The target is universal stress protein YxiE from Bacillota, possibly one domain of it.

Target sequence: MLCSKILVAYDGSDLSERSLEKAIEIAQMNAAIEMDILYTVDIPRTPYIVEDAFNSMQASMHQHGDDILAEAKAKLSSIENTFRFFKTEGQASQVILEHAEQHGCDLIVMGSRGLSGVKELLGSVSHHVVQYSSIPVFIVK

Starting nanobody, numbered sequentially along the chain: QVQLVESGGGLVQAGGSLRLSCAASGSIRYIFMRGWYRQAPGKQRELVAAILVNGEKFYADSVKGRFTLSRDNAKNTVYLQMNSLKPEDTAVYYCNVFSRGQYWGQGTQVTVSS

The structures and the effects on binding described here are all computed, not measured, and any of them could be wrong.

## Step 1: F58Y

The mutation F58Y in CDR2, the second binding loop, was expected to reduce affinity. In the starting design, binder Phe58 sat against target residues Asp52, Ala53 and Ser56 on a helix. Tyrosine keeps the aromatic ring and adds a hydroxyl, a small change. The variant's placement on the target was too uncertain to read new contacts, so the cause of the loss stayed open. The starting design remained the working design.

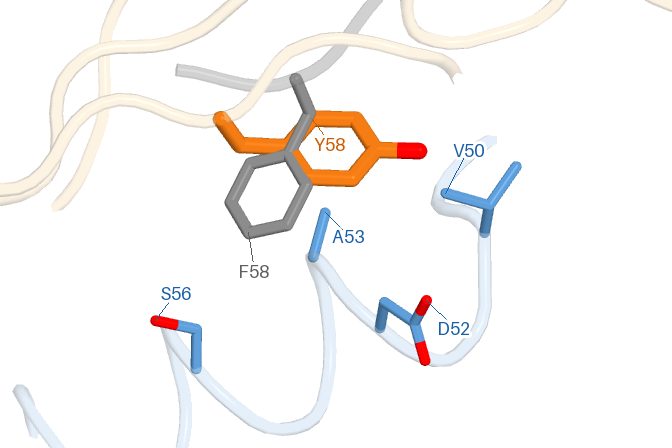
Close-up of F58Y, with the old side chain in gray, the new one in orange and target residues Val50, Asp52, Ala53 and Ser56 in blue. Here and below, any dashes link polar atoms that lie close in one sampled model; the text counts only contacts that most of the models share.

## Step 2: Y30N, F58Y

Y30N in CDR1 was combined with F58Y in CDR2, and the pair was expected to reduce affinity. Binder Tyr30 had been packed against the target's His64, Ile68 and Leu115, while Phe58 held its place by Asp52, Ala53 and Ser56. Asparagine is smaller than tyrosine and has no ring, so it probably offered less surface to those residues. Again the model gave no reliable placement. Because F58Y alone had already been unfavorable, the share due to Y30N could not be separated. The working design was unchanged.

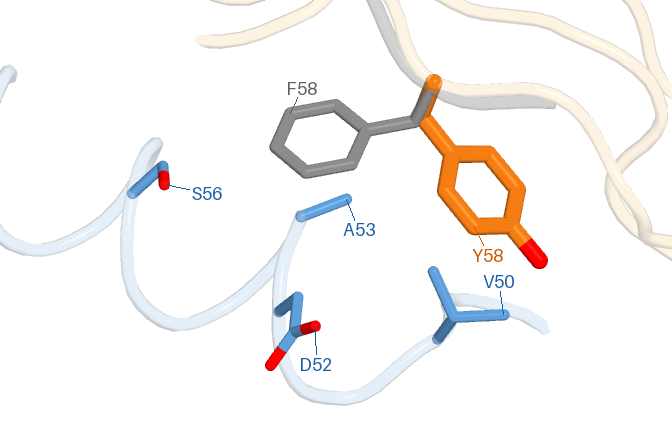
Close-up of F58Y from this pair, laid onto the earlier design's pose, with target residues Val50, Asp52, Ala53 and Ser56.

## Step 3: F98R, R100P

Two CDR3 mutations, F98R and R100P, were together expected to reduce affinity. Binder Phe98 had rested among the target's Pro44, Met57 and Met61, a largely hydrophobic group. Binder Arg100 had formed a salt bridge with Asp11 and packed against Leu115. The swap put a positive charge where the ring had been and removed the one that paired with Asp11, which plausibly hurt at both sites. No trustworthy pose showed where the new residues went, and the two effects could not be divided. The working design stayed as it was.

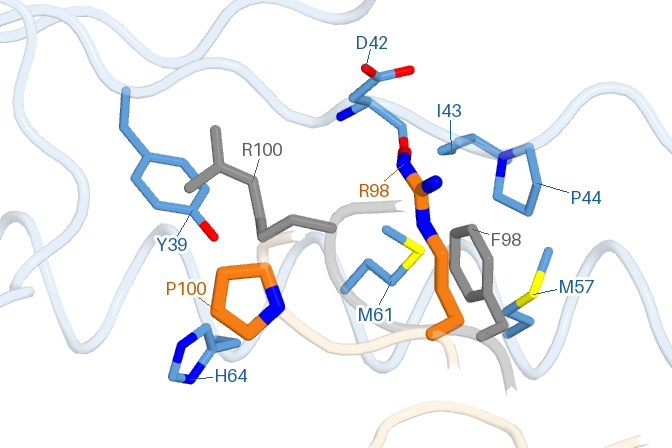
Close-up of F98R and R100P, with target residues Tyr39, Asp42, Ile43, Pro44, Met57, Met61 and His64.

## Step 4: F98L

On its own, F98L in CDR3 was expected to reduce affinity. Leucine is hydrophobic like phenylalanine, so it suited the character of Pro44, Met57 and Met61 on the target, but it is smaller and lacks the ring. Lost bulk may have mattered in this setting. With the variant's position poorly defined, the contacts could not confirm that. Phe98 was kept in the working design.

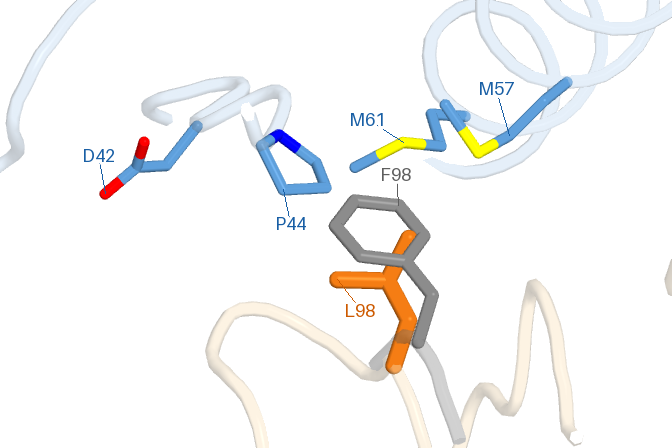
Close-up of F98L, with target residues Asp42, Pro44, Met57 and Met61.

## Step 5: F98M, R100Y, Y103P

This step changed three CDR3 residues, F98M, R100Y and Y103P, and the set was expected to reduce affinity. Phe98 had its hydrophobic contacts with Pro44, Met57 and Met61, Arg100 its salt bridge with Asp11 and its packing on Leu115, and Tyr103 only a glancing touch on Ser116. Tyrosine at 100 carries no positive charge to pair with Asp11, one likely cost. The new contacts could not be read with confidence, and no single mutation could be blamed. None was carried forward.

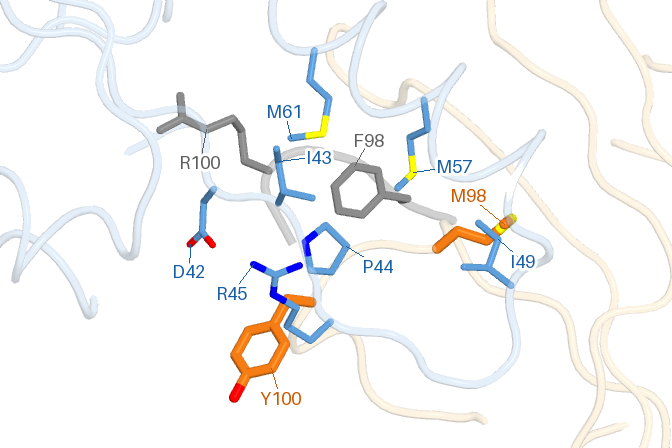
Close-up of R100Y and F98M, laid onto the earlier design's pose, with target residues Asp42, Ile43, Pro44, Arg45, Ile49, Met57 and Met61.

## Step 6: L52F, V53I

L52F and V53I, neighbors in CDR2, were together expected to enhance affinity. Binder Leu52 had packed on the target's Ser56 and Met57; Phe52 kept both and reached Ser60. Val53 had only grazed Ser60, whereas Ile53 packed on it and on His64. Asn54 next door also gained Ser60. There were losses too: Phe32 left His64, Phe58 left Ser56, and Arg100 gave up its salt bridge with Asp11. The two larger hydrophobic side chains probably covered enough extra helix surface to outweigh these. Both mutations entered the working design.

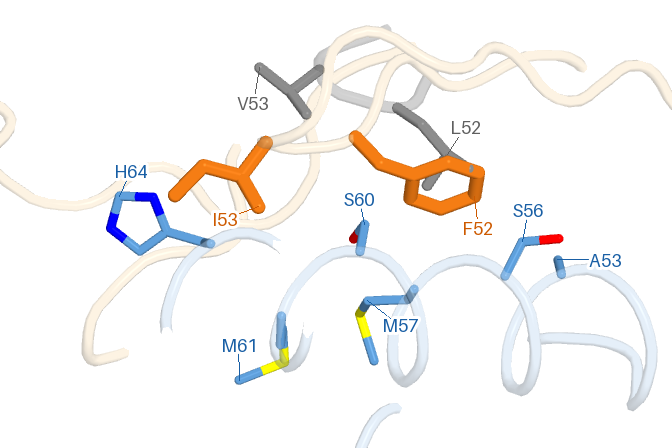
Close-up of L52F and V53I, with target residues Ala53, Ser56, Met57, Ser60, Met61 and His64.

## Step 7: F98L

F98L was tried again, now beside Phe52 and Ile53, and this time it was expected to enhance affinity. Phe98 had been touching the target's Pro44, Thr46 and Met57, and Leu98 touched the same three. The contact list therefore does not explain the gain. What differed from step 4 was the surrounding design, so the value of a side chain here appeared to depend on its neighbors. Leu98 joined the working design.

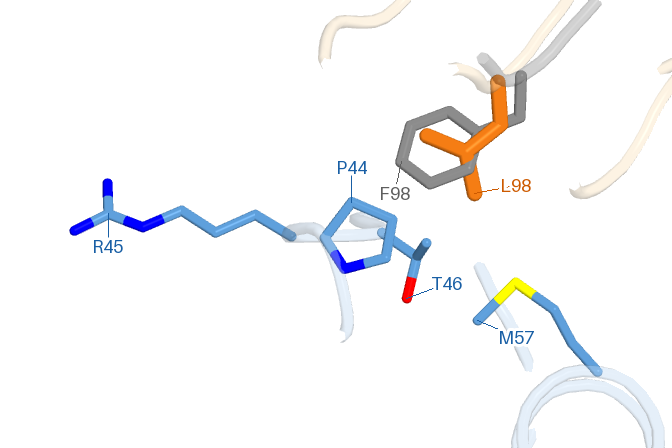
Close-up of F98L, with target residues Pro44, Arg45, Thr46 and Met57.

## Step 8: F58Y

F58Y also returned, and in the updated design it was expected to leave affinity about the same. Phe58 had by then only Ala53 as a packing partner on the target, and Tyr58 packed there too. With the ring retained and the contact unchanged, a neutral result was reasonable. Phe58 stayed in the working design.

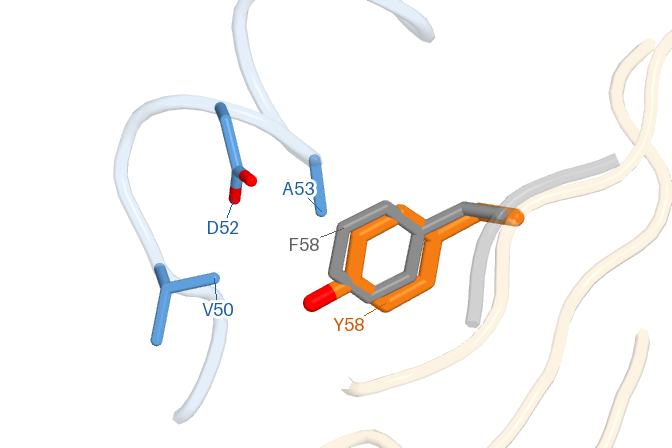
Close-up of F58Y, with target residues Val50, Asp52 and Ala53.

## Step 9: F32Y, I53V, N54D

One CDR1 mutation, F32Y, was joined with two in CDR2, I53V and N54D, and the trio was expected to reduce affinity greatly. Before it, Phe32 packed on the target's Met61, Ile53 on Ser60, Met61 and His64, and Asn54 on Ser60, with a hydrogen bond to Gln63. Aspartate brought a negative charge into this closely packed stretch, one possible source of trouble. The variant had no dependable pose, and the large loss could not be assigned to one mutation. All three were dropped.

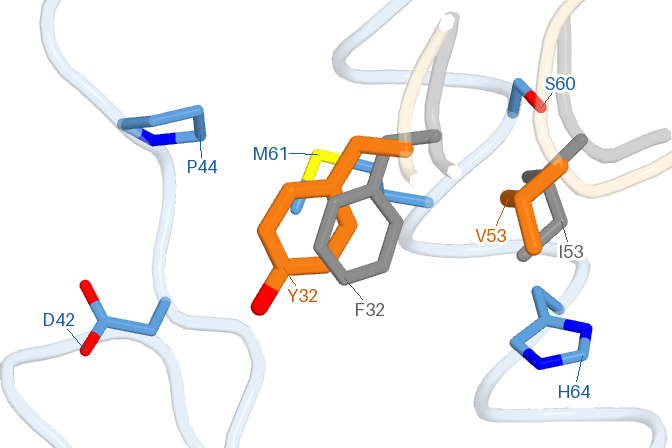
Close-up of F32Y and I53V, with target residues Asp42, Pro44, Ser60, Met61 and His64.

## Step 10: E56S, F58Y

The CDR2 pair E56S and F58Y was expected to enhance affinity. Glu56 had made no lasting contact with the target, and Ser56 merely brushed Ser60. Tyr58 kept Ala53 and added Asp52. Removing the negative charge of Glu56 may have made the region near Asp52 more welcoming. F58Y alone had been neutral in step 8, so the gain seemed to need E56S, either by itself or with Tyr58. Both mutations were carried forward.

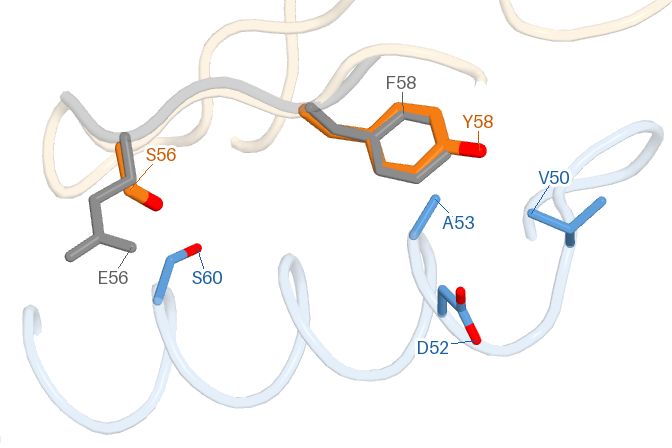
Close-up of F58Y and E56S, with target residues Val50, Asp52, Ala53 and Ser60.

## Step 11: R29Y, L98I

R29Y in CDR1 and L98I in CDR3 were together expected to reduce affinity. Arg29 had only skimmed the target's Ser13, and Tyr29 lost even that. Ile98 still packed on Pro44, Thr46 and Met57, exactly as Leu98 had, and Tyr58 picked up Val50. These contacts do not account for the decline. Isoleucine branches closer to the backbone than leucine, which might matter, but R29Y clouds the comparison. The working design kept Arg29 and Leu98.

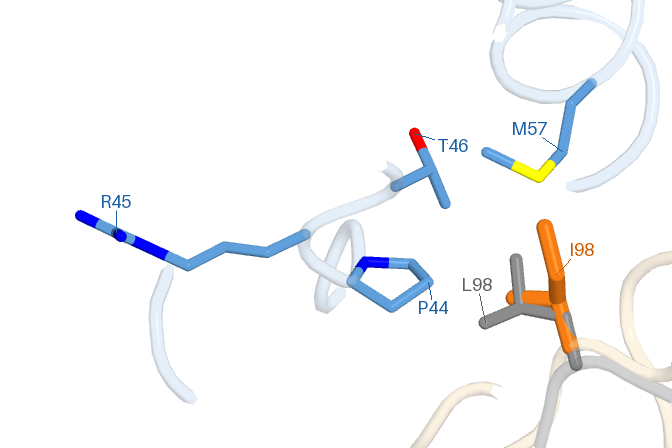
Close-up of L98I, with target residues Pro44, Arg45, Thr46 and Met57.

## Step 12: N54A

The single CDR2 mutation N54A was expected to enhance affinity. Asn54 had packed on the target's Ser60 and hydrogen-bonded to Gln63. Ala54 gave up that bond, but its backbone formed one to Ser60, and the residue packed on Ser60, Gln63 and His64. Met33 lost its contact with Ile49. The small, nonpolar alanine probably allowed a closer fit against the helix. Ala54 became part of the working design.

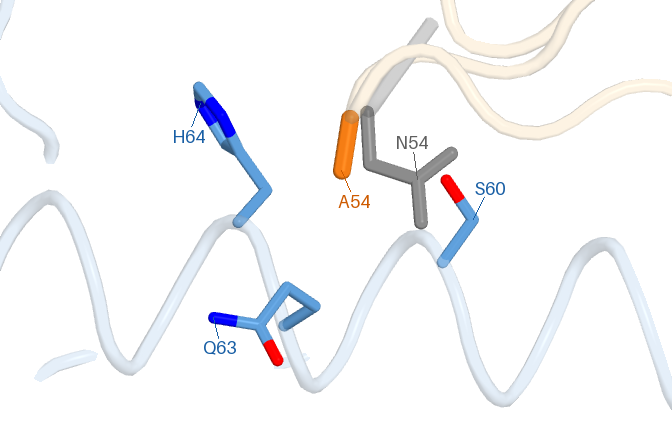
Close-up of N54A, with target residues Ser60, Gln63 and His64.

## Step 13: Q102I

In CDR3, Q102I was expected to make little difference to affinity. Gln102 had lightly touched the target's Arg45, Thr46 and Pro47, while Ile102 packed on Pro47, a hydrophobic match. Elsewhere, Tyr30 gained a hydrogen bond to Asp11 and lost its packing on Leu115. These small shifts may have offset one another. Gln102 was retained.

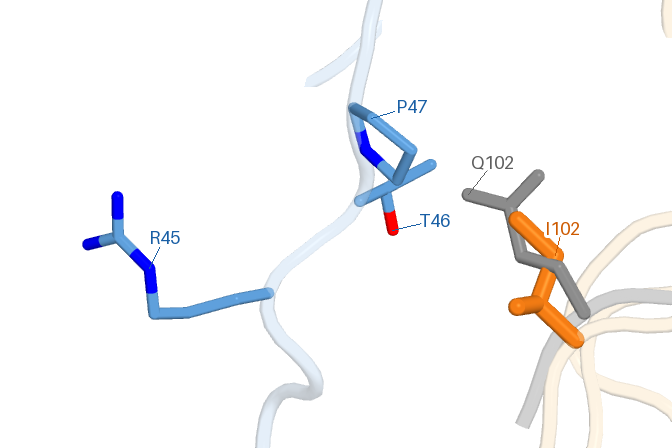
Close-up of Q102I, with target residues Arg45, Thr46 and Pro47.

## Step 14: I31A, F32S, R34T

Three CDR1 mutations, I31A, F32S and R34T, were jointly expected to enhance affinity. Residues 31 and 34 had no steady contact with the target before or after. Phe32 had packed on Pro44 and Met61; Ser32 packed on both and on Met57. Around them, Tyr30 exchanged Ser13 for His64, Met33 regained Ile49, and Gln102 gained a hydrogen bond to Thr46. The smaller Ser32 may have let the loop settle closer, though the three contributions cannot be separated. All were carried forward.

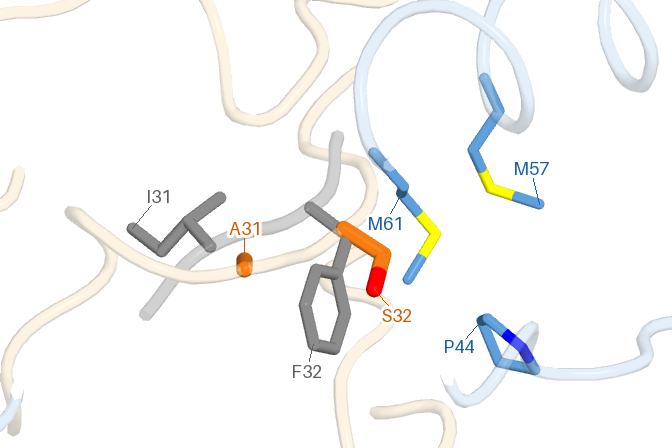
Close-up of F32S and I31A, with target residues Pro44, Met57 and Met61.

## Step 15: Y30G

Y30G in CDR1 was expected to leave affinity essentially unchanged. Tyr30 had packed on the target's His64 and Leu115, and Gly30, with no side chain, held neither. Those contacts therefore seemed to contribute little in this design. Tyr30 was kept.

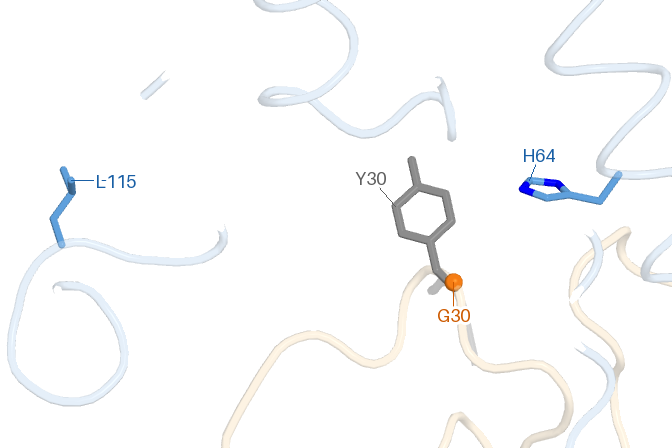
Close-up of Y30G, with target residues His64 and Leu115.

## The overall best design

The best design was the one reached at step 14, predicted to bind far more strongly than the starting nanobody.

Final sequence: QVQLVESGGGLVQAGGSLRLSCAASGSIRYASMTGWYRQAPGKQRELVAAIFIAGSKYYADSVKGRFTLSRDNAKNTVYLQMNSLKPEDTAVYYCNVLSRGQYWGQGTQVTVSS

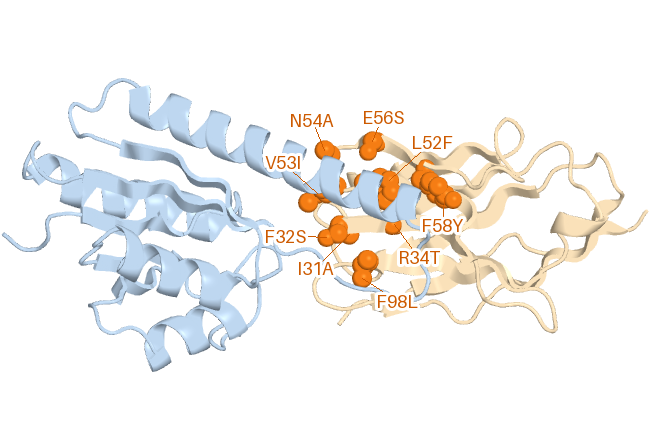
The whole final complex, with the target in pale blue, the binder in pale orange and the side chains that differ from the start as orange spheres.

## What this target wants from a binder

The predictions favor a CDR2 that lies snugly along the target helix from Asp52 to His64. Position 52 favors a large aromatic, Phe, against Ala53, Ser56, Met57 and Ser60. Position 53 favors Ile, against Ser60, Met61 and His64. These two were introduced together, so their shares are unknown. Position 54 favors small Ala, the one gain here isolated to a single mutation on this loop. Position 58 needs an aromatic ring, and Tyr did well once Ser had replaced Glu56.

In CDR3, position 98 favors a hydrophobic side chain facing Pro44 and Met57. Leu was preferred only after CDR2 had changed, so a rejected mutation can deserve a second test. In CDR1, Ser32 worked as part of a set, while position 30 tolerated even Gly in the last design. Position 102 accepted Gln or Ile.

The predictions advise against Arg at 98 and Asp at 54, though both were tested only in combinations. The salt bridge from Arg100 to Asp11 looks dispensable: it vanished in step 6 while predicted affinity rose.